Mutational analysis of a minibinder against a Chloroflexota DUF402 domain-containing protein

Target, a DUF402 domain-containing protein or one domain of it: MEHINVIKCNHNGEDVVQYRGELLARGNDWICLIATFEQPDTDLGMVTFRNGDVFTEWFFSDRWYNIFQVQDADDHRLKGWYCNITRPAQIDGDSVRAEDLALDIFVQVNGTIIMLDEDEFAALDLTTGERMAALRAVESIRQQVASREPPFDKVQATGPLGRS

Starting minibinder, 73 residues: SRFFQFVLMNFKSYIEENSKNNPDFDDEAKDFLELLVYIAESDEEFEEILDALRKVGAKKNIEVAKRLYKEKN

Folding the sequences together gives this model.
Amino acid sequence: MEHINVIKCNHNGEDVVQYRGELLARGNDWICLIATFEQPDTDLGMVTFRNGDVFTEWFFSDRWYNIFQVQDADDHRLKGWYCNITRPAQIDGDSVRAEDLALDIFVQVNGTIIMLDEDEFAALDLTTGERMAALRAVESIRQQVASREPPFDKVQATGPLGRS
Amino acid sequence: SRFFQFVLMNFKSYIEENSKNNPDFDDEAKDFLELLVYIAESDEEFEEILDALRKVGAKKNIEVAKRLYKEKN
């Protein structure tokens, strides 16, 4: 069983949170791990993260985002995908480090996309190039959801995708 | 859409900060414009792009935006 250390940094590169996950798979420019939500139950409005929820997490060294698939602690039902807009992850052996840019996207099981913390993102002192990279990352996620690209192939829409 | 409005807000801030320079043809202004036109979902949203450009007098970028929108549709 191989463990990965995840280091979440703020936009200034300062370490904020560190946790461990179990390695599931990796490629040249990405890593996938599994971790358990170890915080008290947290209501985000559109979703509640429960203590024990299973997070399957993809990090990318060539993209300005990650993707966290969330499944319920008890019955493992899909709750949706939480995607952080970050600078590209630095993946080194058993360690993943990424600088968070405040902007987040929640993809609901039905494929609806909700942006989070736009005002915090707008207040960051980013270069124009970084700001554009972050905005294009959001569009990339929107396109992946619309096309049902993995891991969004599990979208469970009851009607045509994109109507809601 | 909310995403369009968010990108438009960022674009407006960018062009207001850089209006004294040549906003018509720097690479970053063009990149913003291409994204905005790409994600615009209606003629009304497209007109909002044109209104932002008019406020800063970016006449050449208005013509670029019109060309991009025509090619998209």
């Amino acid at each position: 069983m191989e463990h990965i250390n995840v280091i979440k940094c703020n936009h200034n590169g300062e370490d904020v949170v560190q946790y461990r996950g179990e390695l599931l798979a990796r490629g040249n420019d990405w890593i996938c791990l599994i971790a358990t939500f170890e915080q008290p139950d947290t209501d985000l409005g559109m979703v509640t993260f429960r203590n024990g929820d299973v997070f399957t997490e993809w990090f990318f060294s060539d993209r300005w985002y990650n993707i966290f698939q969330v499944q319920d602690a008890d019955d493992h039902r899909l709750k949706g995908w939480y995607c952080n807009i970050t600078r590209p992850a630095q993946i080194d052996g058993d360690s993943v480090r990424a600088e968070d840019l405040a902007l987040d996207i929640f993809v609901q099981v039905n494929g609806t996309i909700i942006m989070l913390d736009e005002d915090e993102f707008a207040a960051l002192d980013l270069t124009t190039g970084e700001r554009m990279a972050a905005l294009r990352a959001v569009e990339s996620i929107r396109q992946q959801v619309a096309s049902r690209e993995p891991p969004f192939d599990k979208v469970q829409a009851t009607g045509p995708l994109g109507r809601s | 859409s909310r995403f369009f409005q968010f990108v438009l807000m960022n674009f407006k801030s960018y062009i207001e900060e850089n209006s004294k320079n040549n906003p018509d043809f720097d690479d970053e202004a063009k990149d913003f414009l291409e994204l905005l036109v790409y994600i615009a979902e209606s003629d009304e949203e497209f007109e909002e792009i044109l209104d932002a450009l008019r406020k800063v007098g970016a006449k050449k970028n208005i013509e670029v935006a019109k060309r991009l929108y025509k090619e998209k549709n």

The site was a largely helical surface where the target's nonpolar Met115, Phe121, Met132, Leu135 and Val138 lay among its charged Glu118, Arg136, Glu139 and Arg142. The binder met it with helices 1 and 2. Below, residues numbered up to 73 belong to the binder and those above 100 to the target. All structures and binding effects were computed, and none was measured. Each step mutated the current lead, initially the starting design, and was compared with it.

Step 1, Phe3→Leu + Glu28→Leu, replaced a helix 1 ring lying against Met115, Val138, Glu139 and Arg142 and a helix 2 glutamate touching Thr128. Here the pair lowered predicted binding sharply. No reliable complex emerged, so contacts could not explain the loss.

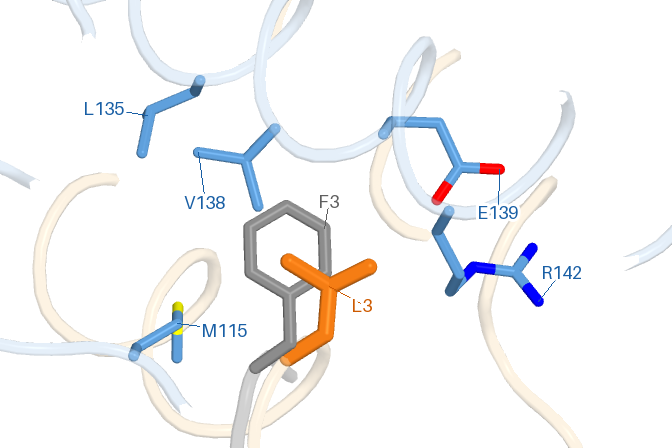
Binder Phe3→Leu, with the old side chain gray, the new one orange, and target Met115, Leu135, Val138, Glu139 and Arg142 blue. These views use one predicted model apiece and draw its polar contacts as dashes; the discussion ignores those that don't recur across predictions.

Step 2 was Phe6→Leu + Glu34→Leu + Leu35→Thr. On helix 1, Phe6 nestled among Leu103, Met115, Glu118, Phe121 and Leu135. On helix 2, Glu34 grazed Arg136, and Leu35 met Met132, Leu135, Arg136 and Glu139. Per the model, binding moved steeply downward. The binder's placement became uncertain, perhaps because two central nonpolar side chains had shrunk.

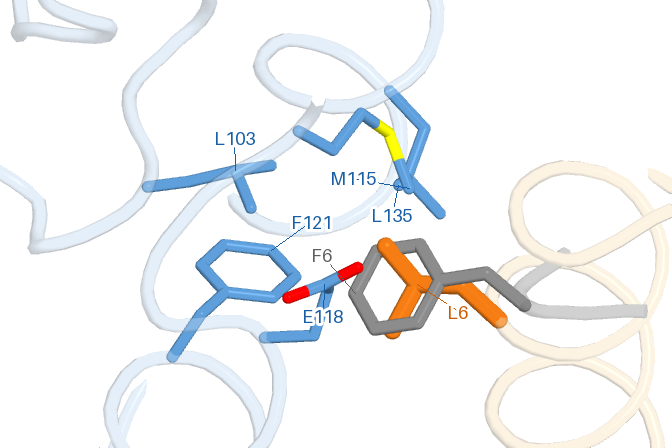
Phe6→Leu near target Met115, Phe121 and Leu135.

Step 3, Phe3→Val + Asp31→Asn + Tyr38→Lys, altered the Phe3 ring and two helix 2 residues: Asp31, salt-bridged to Arg136, and Tyr38, resting on Glu139. For this variant, modelled binding probably deteriorated. Val3 kept only Val138 and Arg142, Asn31 lost the salt bridge, and Lys38 merely brushed Gln143. Any of these could have contributed.

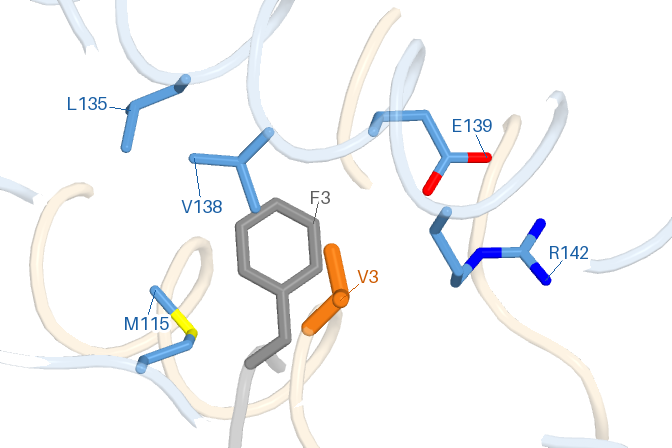
Phe3→Val near target Met115, Val138 and Arg142.

Step 4, Phe6→Met + Leu35→Ala + Ile39→Met, changed two residues covering Leu135 and a helix 2 isoleucine touching Glu139. Here the mutations greatly lowered expected binding. No dependable arrangement was found, possibly reflecting thinner packing around Leu135.

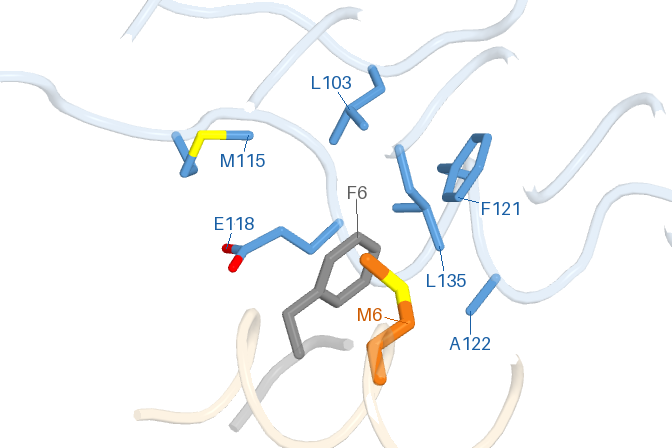
Phe6→Met near target Met115, Phe121 and Leu135.

Step 5, Glu28→Arg + Leu35→Val, changed the neighbor of Thr128 and the leucine lying across Met132 and Leu135. Per the model, binding fell far below that of the current lead. The complex was too uncertain to interpret, although valine is shorter than leucine and less suited to helices.

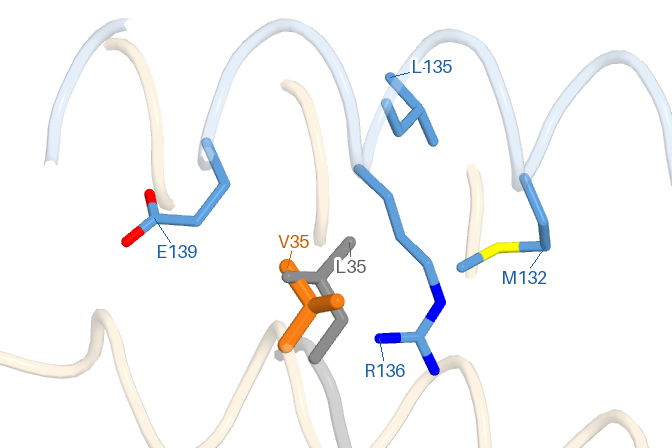
Leu35→Val near target Met132, Leu135, Arg136 and Glu139.

Step 6, Phe3→Asn + Glu28→Thr + Tyr38→Thr, replaced side chains at the Met115 and Val138 patch, Thr128 and Glu139, respectively. For this variant, predicted binding deteriorated severely. The binder had no well-defined position, leaving the cause unresolved.

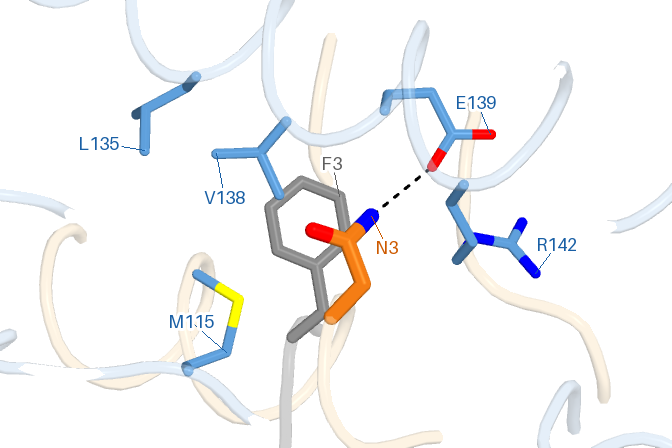
Phe3→Asn near target Met115, Val138 and Glu139.

Step 7, Phe3→Ala + Tyr38→Glu, removed two rings that both touched Glu139. Here the pair raised predicted binding, and the variant became the current lead. Ala3 reached only Arg142, and binder Val7 lost contact with Leu135. Glu38 hydrogen-bonded to Gln143 but sat near the similarly charged Glu139. The new bond may have helped, but the contacts explained the gain poorly.

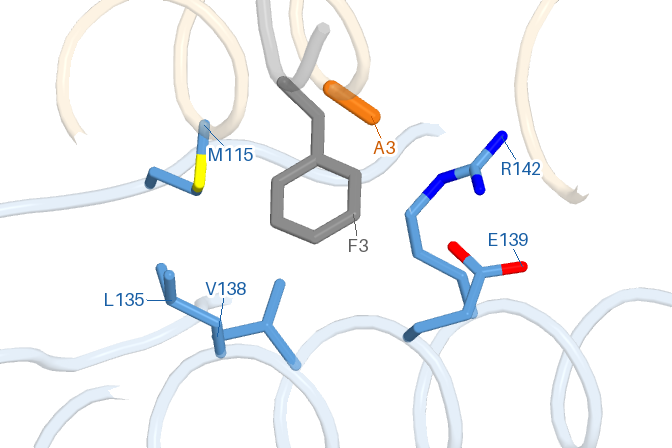
Phe3→Ala near target Val138, Glu139 and Arg142.

Step 8 was Glu28→Thr + Asp31→Thr + Glu38→Gln. Glu28 had touched Thr128, Asp31 had made a backbone hydrogen bond with Arg136, and Glu38 had bonded to Gln143. Per the model, binding dropped sharply. No trustworthy structure showed why, and any relief of charge repulsion at position 38 was apparently outweighed.

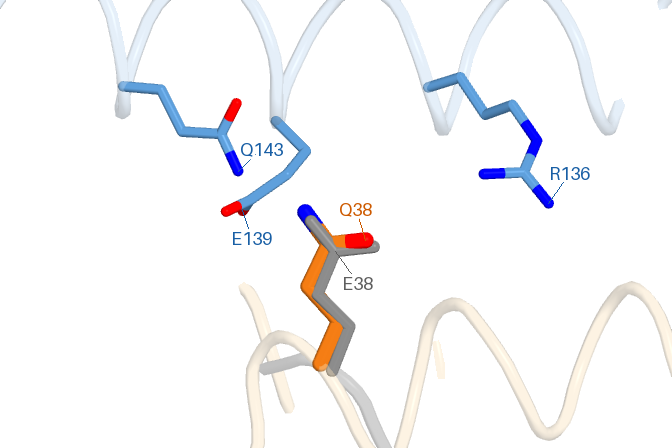
Glu38→Gln near target Arg136, Glu139 and Gln143.

Step 9 was Ala3→Phe + Glu38→His + Asn61→Gln. Ala3 had touched Arg142 and Glu38 had adjoined Glu139 and Gln143, while Asn61 on helix 4 had no lasting target contact. For this variant, modelled binding probably improved, making it the current lead. Phe3 and Val7 regained their original contacts, His38 leaned on Glu139 and hydrogen-bonded to it and Gln143, and Gln61 stayed out of the interface. Restored packing and a hydrogen-bond donor in place of a repelling charge were both plausible contributors.

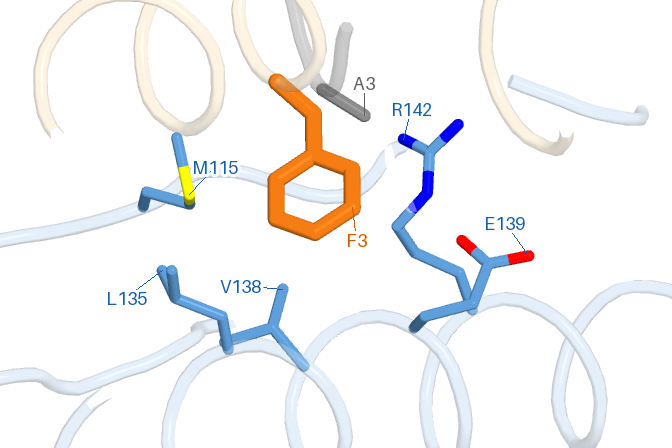
Ala3→Phe near target Met115, Val138, Glu139 and Arg142.

Step 10, Phe6→His + Phe32→Met, changed the ring beside Phe121 and a helix 2 ring covering Met132 and Leu135. Here the pair lowered computed binding greatly. The binder could not be placed reliably, perhaps because histidine was too polar for the surroundings of position 6.

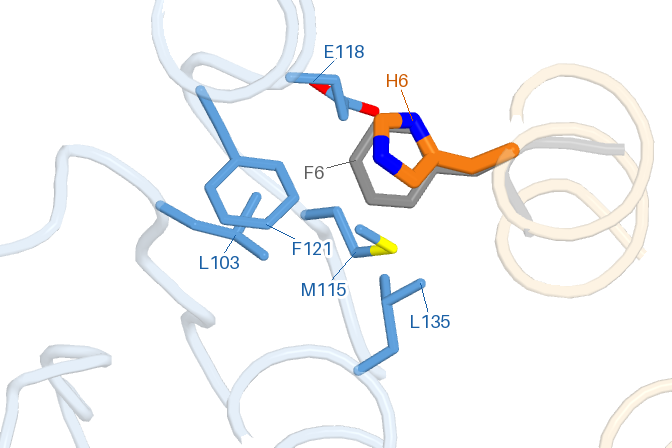
Phe6→His near target Leu103, Phe121 and Leu135.

Step 11, Phe3→Leu alone, replaced the ring spanning Met115, Val138, Glu139 and Arg142. Per the model, binding moved downward. Leucine retained Val138 and Glu139 but lost the others. Shorter reach may have mattered in this design, although the gain with alanine in step 7 suggested that size was not the whole explanation.

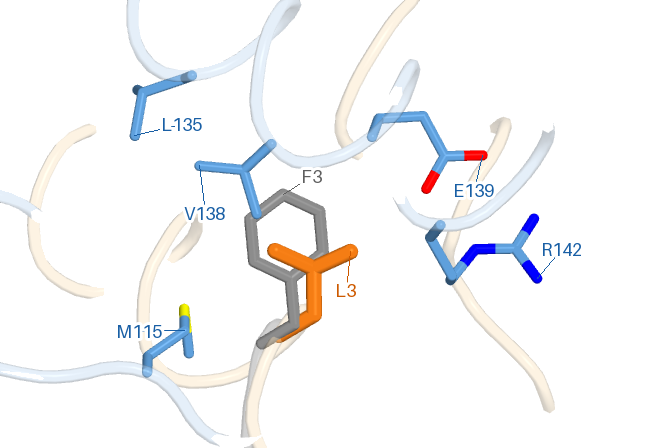
Phe3→Leu near target Met115, Val138, Glu139 and Arg142.

Step 12, Asn10→Leu, replaced a helix 1 amide that hydrogen-bonded to Arg131 and touched both it and Leu135. For this variant, predicted binding improved, and it became the current lead. Leu10 settled against Ala122 and Leu135. Elsewhere, Phe3 gained Leu135 and Asp31 gained Met132, while Phe6 lost Leu103 and Phe32 lost Leu135. Covering nonpolar surface with a helix-favoring residue was probably worth more than the hydrogen bond.

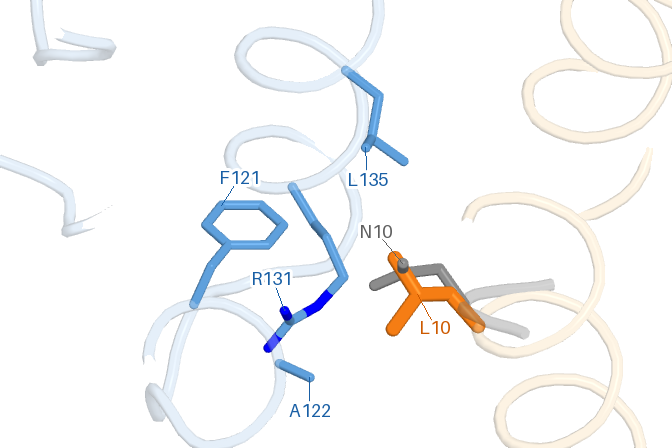
Asn10→Leu near target Ala122, Arg131 and Leu135.

Step 13, Phe6→Leu + Ile39→Ser, changed the ring contacting Met115, Glu118, Phe121 and Leu135 and the isoleucine against Glu139. Here the pair lowered expected binding steeply. Leu6 reached Leu103 but lost Met115, and Ser39 only skimmed Arg142. Leu10 also left Ala122, and Asp31 left Met132, suggesting looser packing along both helices.

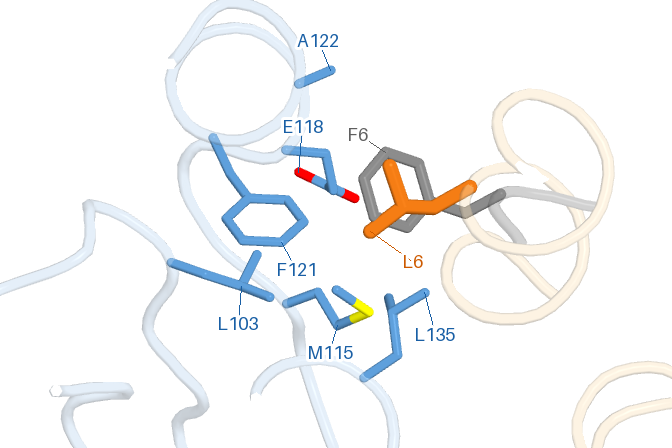
Phe6→Leu near target Leu103, Met115 and Phe121.

Step 14, Phe32→Tyr, added a hydroxyl to the ring resting on Met132. Per the model, binding moved neither up nor down appreciably, and the current lead kept Phe32. Tyr32 still touched Met132, and Glu28 gained a hydrogen bond to Thr128. The hydroxyl seemed tolerated but found no bonding partner on the target.

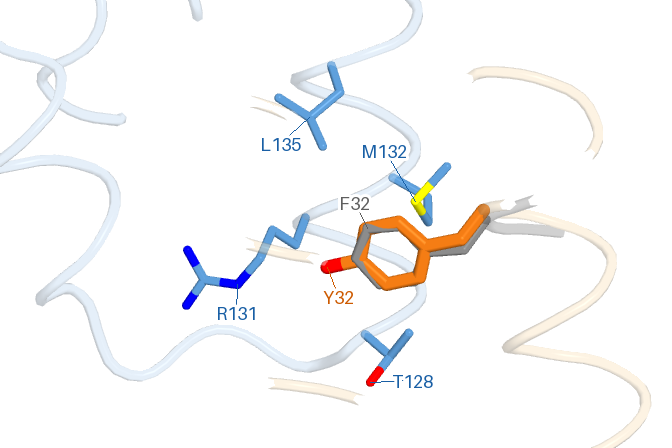
Phe32→Tyr near target Thr128, Met132 and Leu135.

Step 15, Tyr14→Lys, replaced a helix 1 ring in only glancing contact with Thr128. For this variant, modelled binding deteriorated severely. Lys14 made no persistent target contact. Leu10 lost Ala122 and Glu34 lost a salt bridge to Arg136, while Phe6 gained Ala122, Phe32 regained Leu135, and Glu41 paired with Arg142. These mixed shifts did not explain so large a loss, though the tyrosine may have supported the binder's own helices.

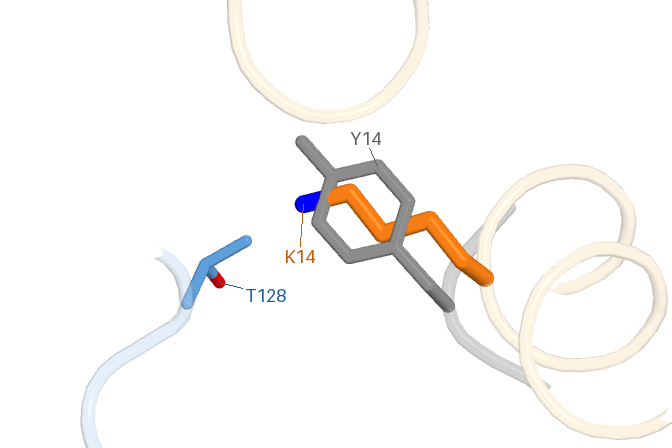
Tyr14→Lys near target Thr128.

Step 16, Phe6→Lys, replaced the ring set among Met115, Glu118, Phe121 and Leu135. Here the mutation lowered predicted binding drastically. Lysine kept only Glu118 and formed a salt bridge with Asp119, which apparently could not repay the lost nonpolar packing.

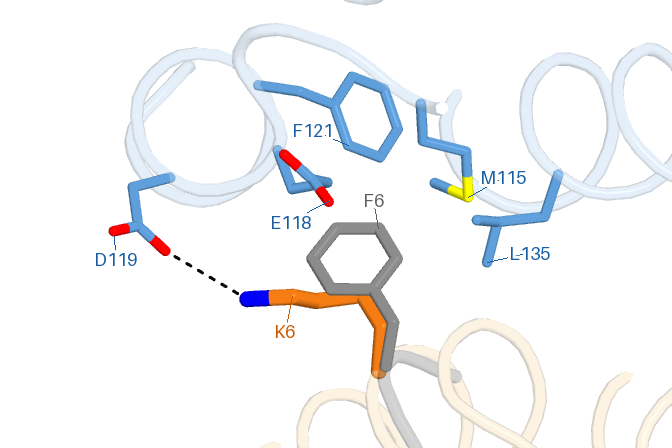
Phe6→Lys near target Glu118, Asp119 and Phe121.

Step 17, Phe3→Tyr + Phe6→Tyr, added hydroxyls to two rings that shared Met115 and Leu135. Per the model, binding moved far downward. Tyr3 and Tyr6 hydrogen-bonded to the backbones of Leu135 and Glu118, respectively, but both stopped packing against Leu135, and Tyr3 lost Glu139. Although Phe32 regained Leu135, accommodating the hydroxyls probably cost more than their bonds returned.

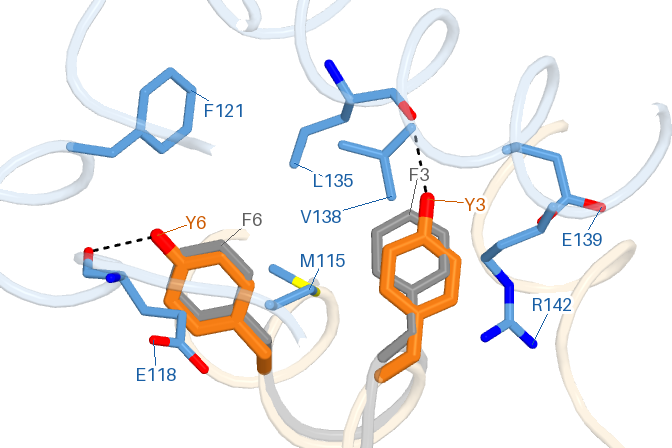
Phe3→Tyr + Phe6→Tyr near target Met115, Glu118, Leu135 and Val138.

The best design was that of step 12, which differed from the start by Asn10→Leu + Tyr38→His + Asn61→Gln. Its predicted binding was far better than the starting design's, and its interface was modelled with confidence.

Final minibinder: SRFFQFVLMLFKSYIEENSKNNPDFDDEAKDFLELLVHIAESDEEFEEILDALRKVGAKKQIEVAKRLYKEKN

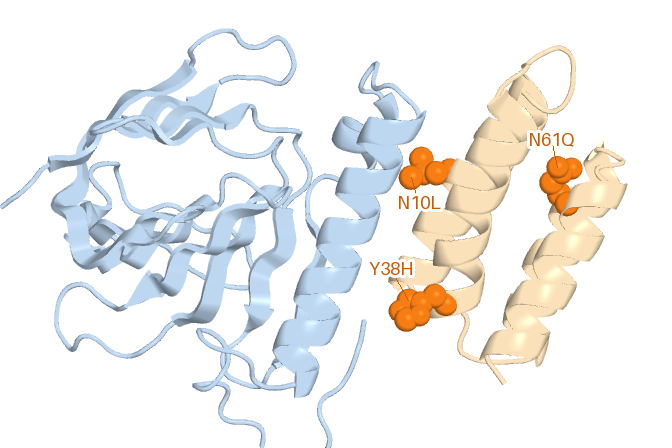
The whole final complex, with the target pale blue, the binder pale orange, and the changed side chains Leu10, His38 and Gln61 as orange spheres.

Overall, the predictions favored nonpolar coverage of target Leu135 and its neighbors by Phe3, Phe6, Val7 and Leu10 on helix 1 and by Phe32 and Leu35 on helix 2. Single mutations supported phenylalanine over leucine at position 3, phenylalanine over lysine at 6, and leucine over asparagine at 10, while position 32 accepted phenylalanine or tyrosine. Around this core, the favored design set the acidic Asp31 and Glu34 against Arg136, a hydrogen-bonding His38 against Glu139 and Gln143, Ile39 against Glu139, and Glu28 against Thr128, although none of these was varied alone.

The predictions argued against trading core packing for polar bonds, and against replacing Tyr14 with lysine despite its scant target contact. Every variant that replaced Phe6 or shortened Leu35 fared far worse, though Leu35 changed only alongside other residues. Position 3 was more forgiving, since alanine there appeared in one improved design.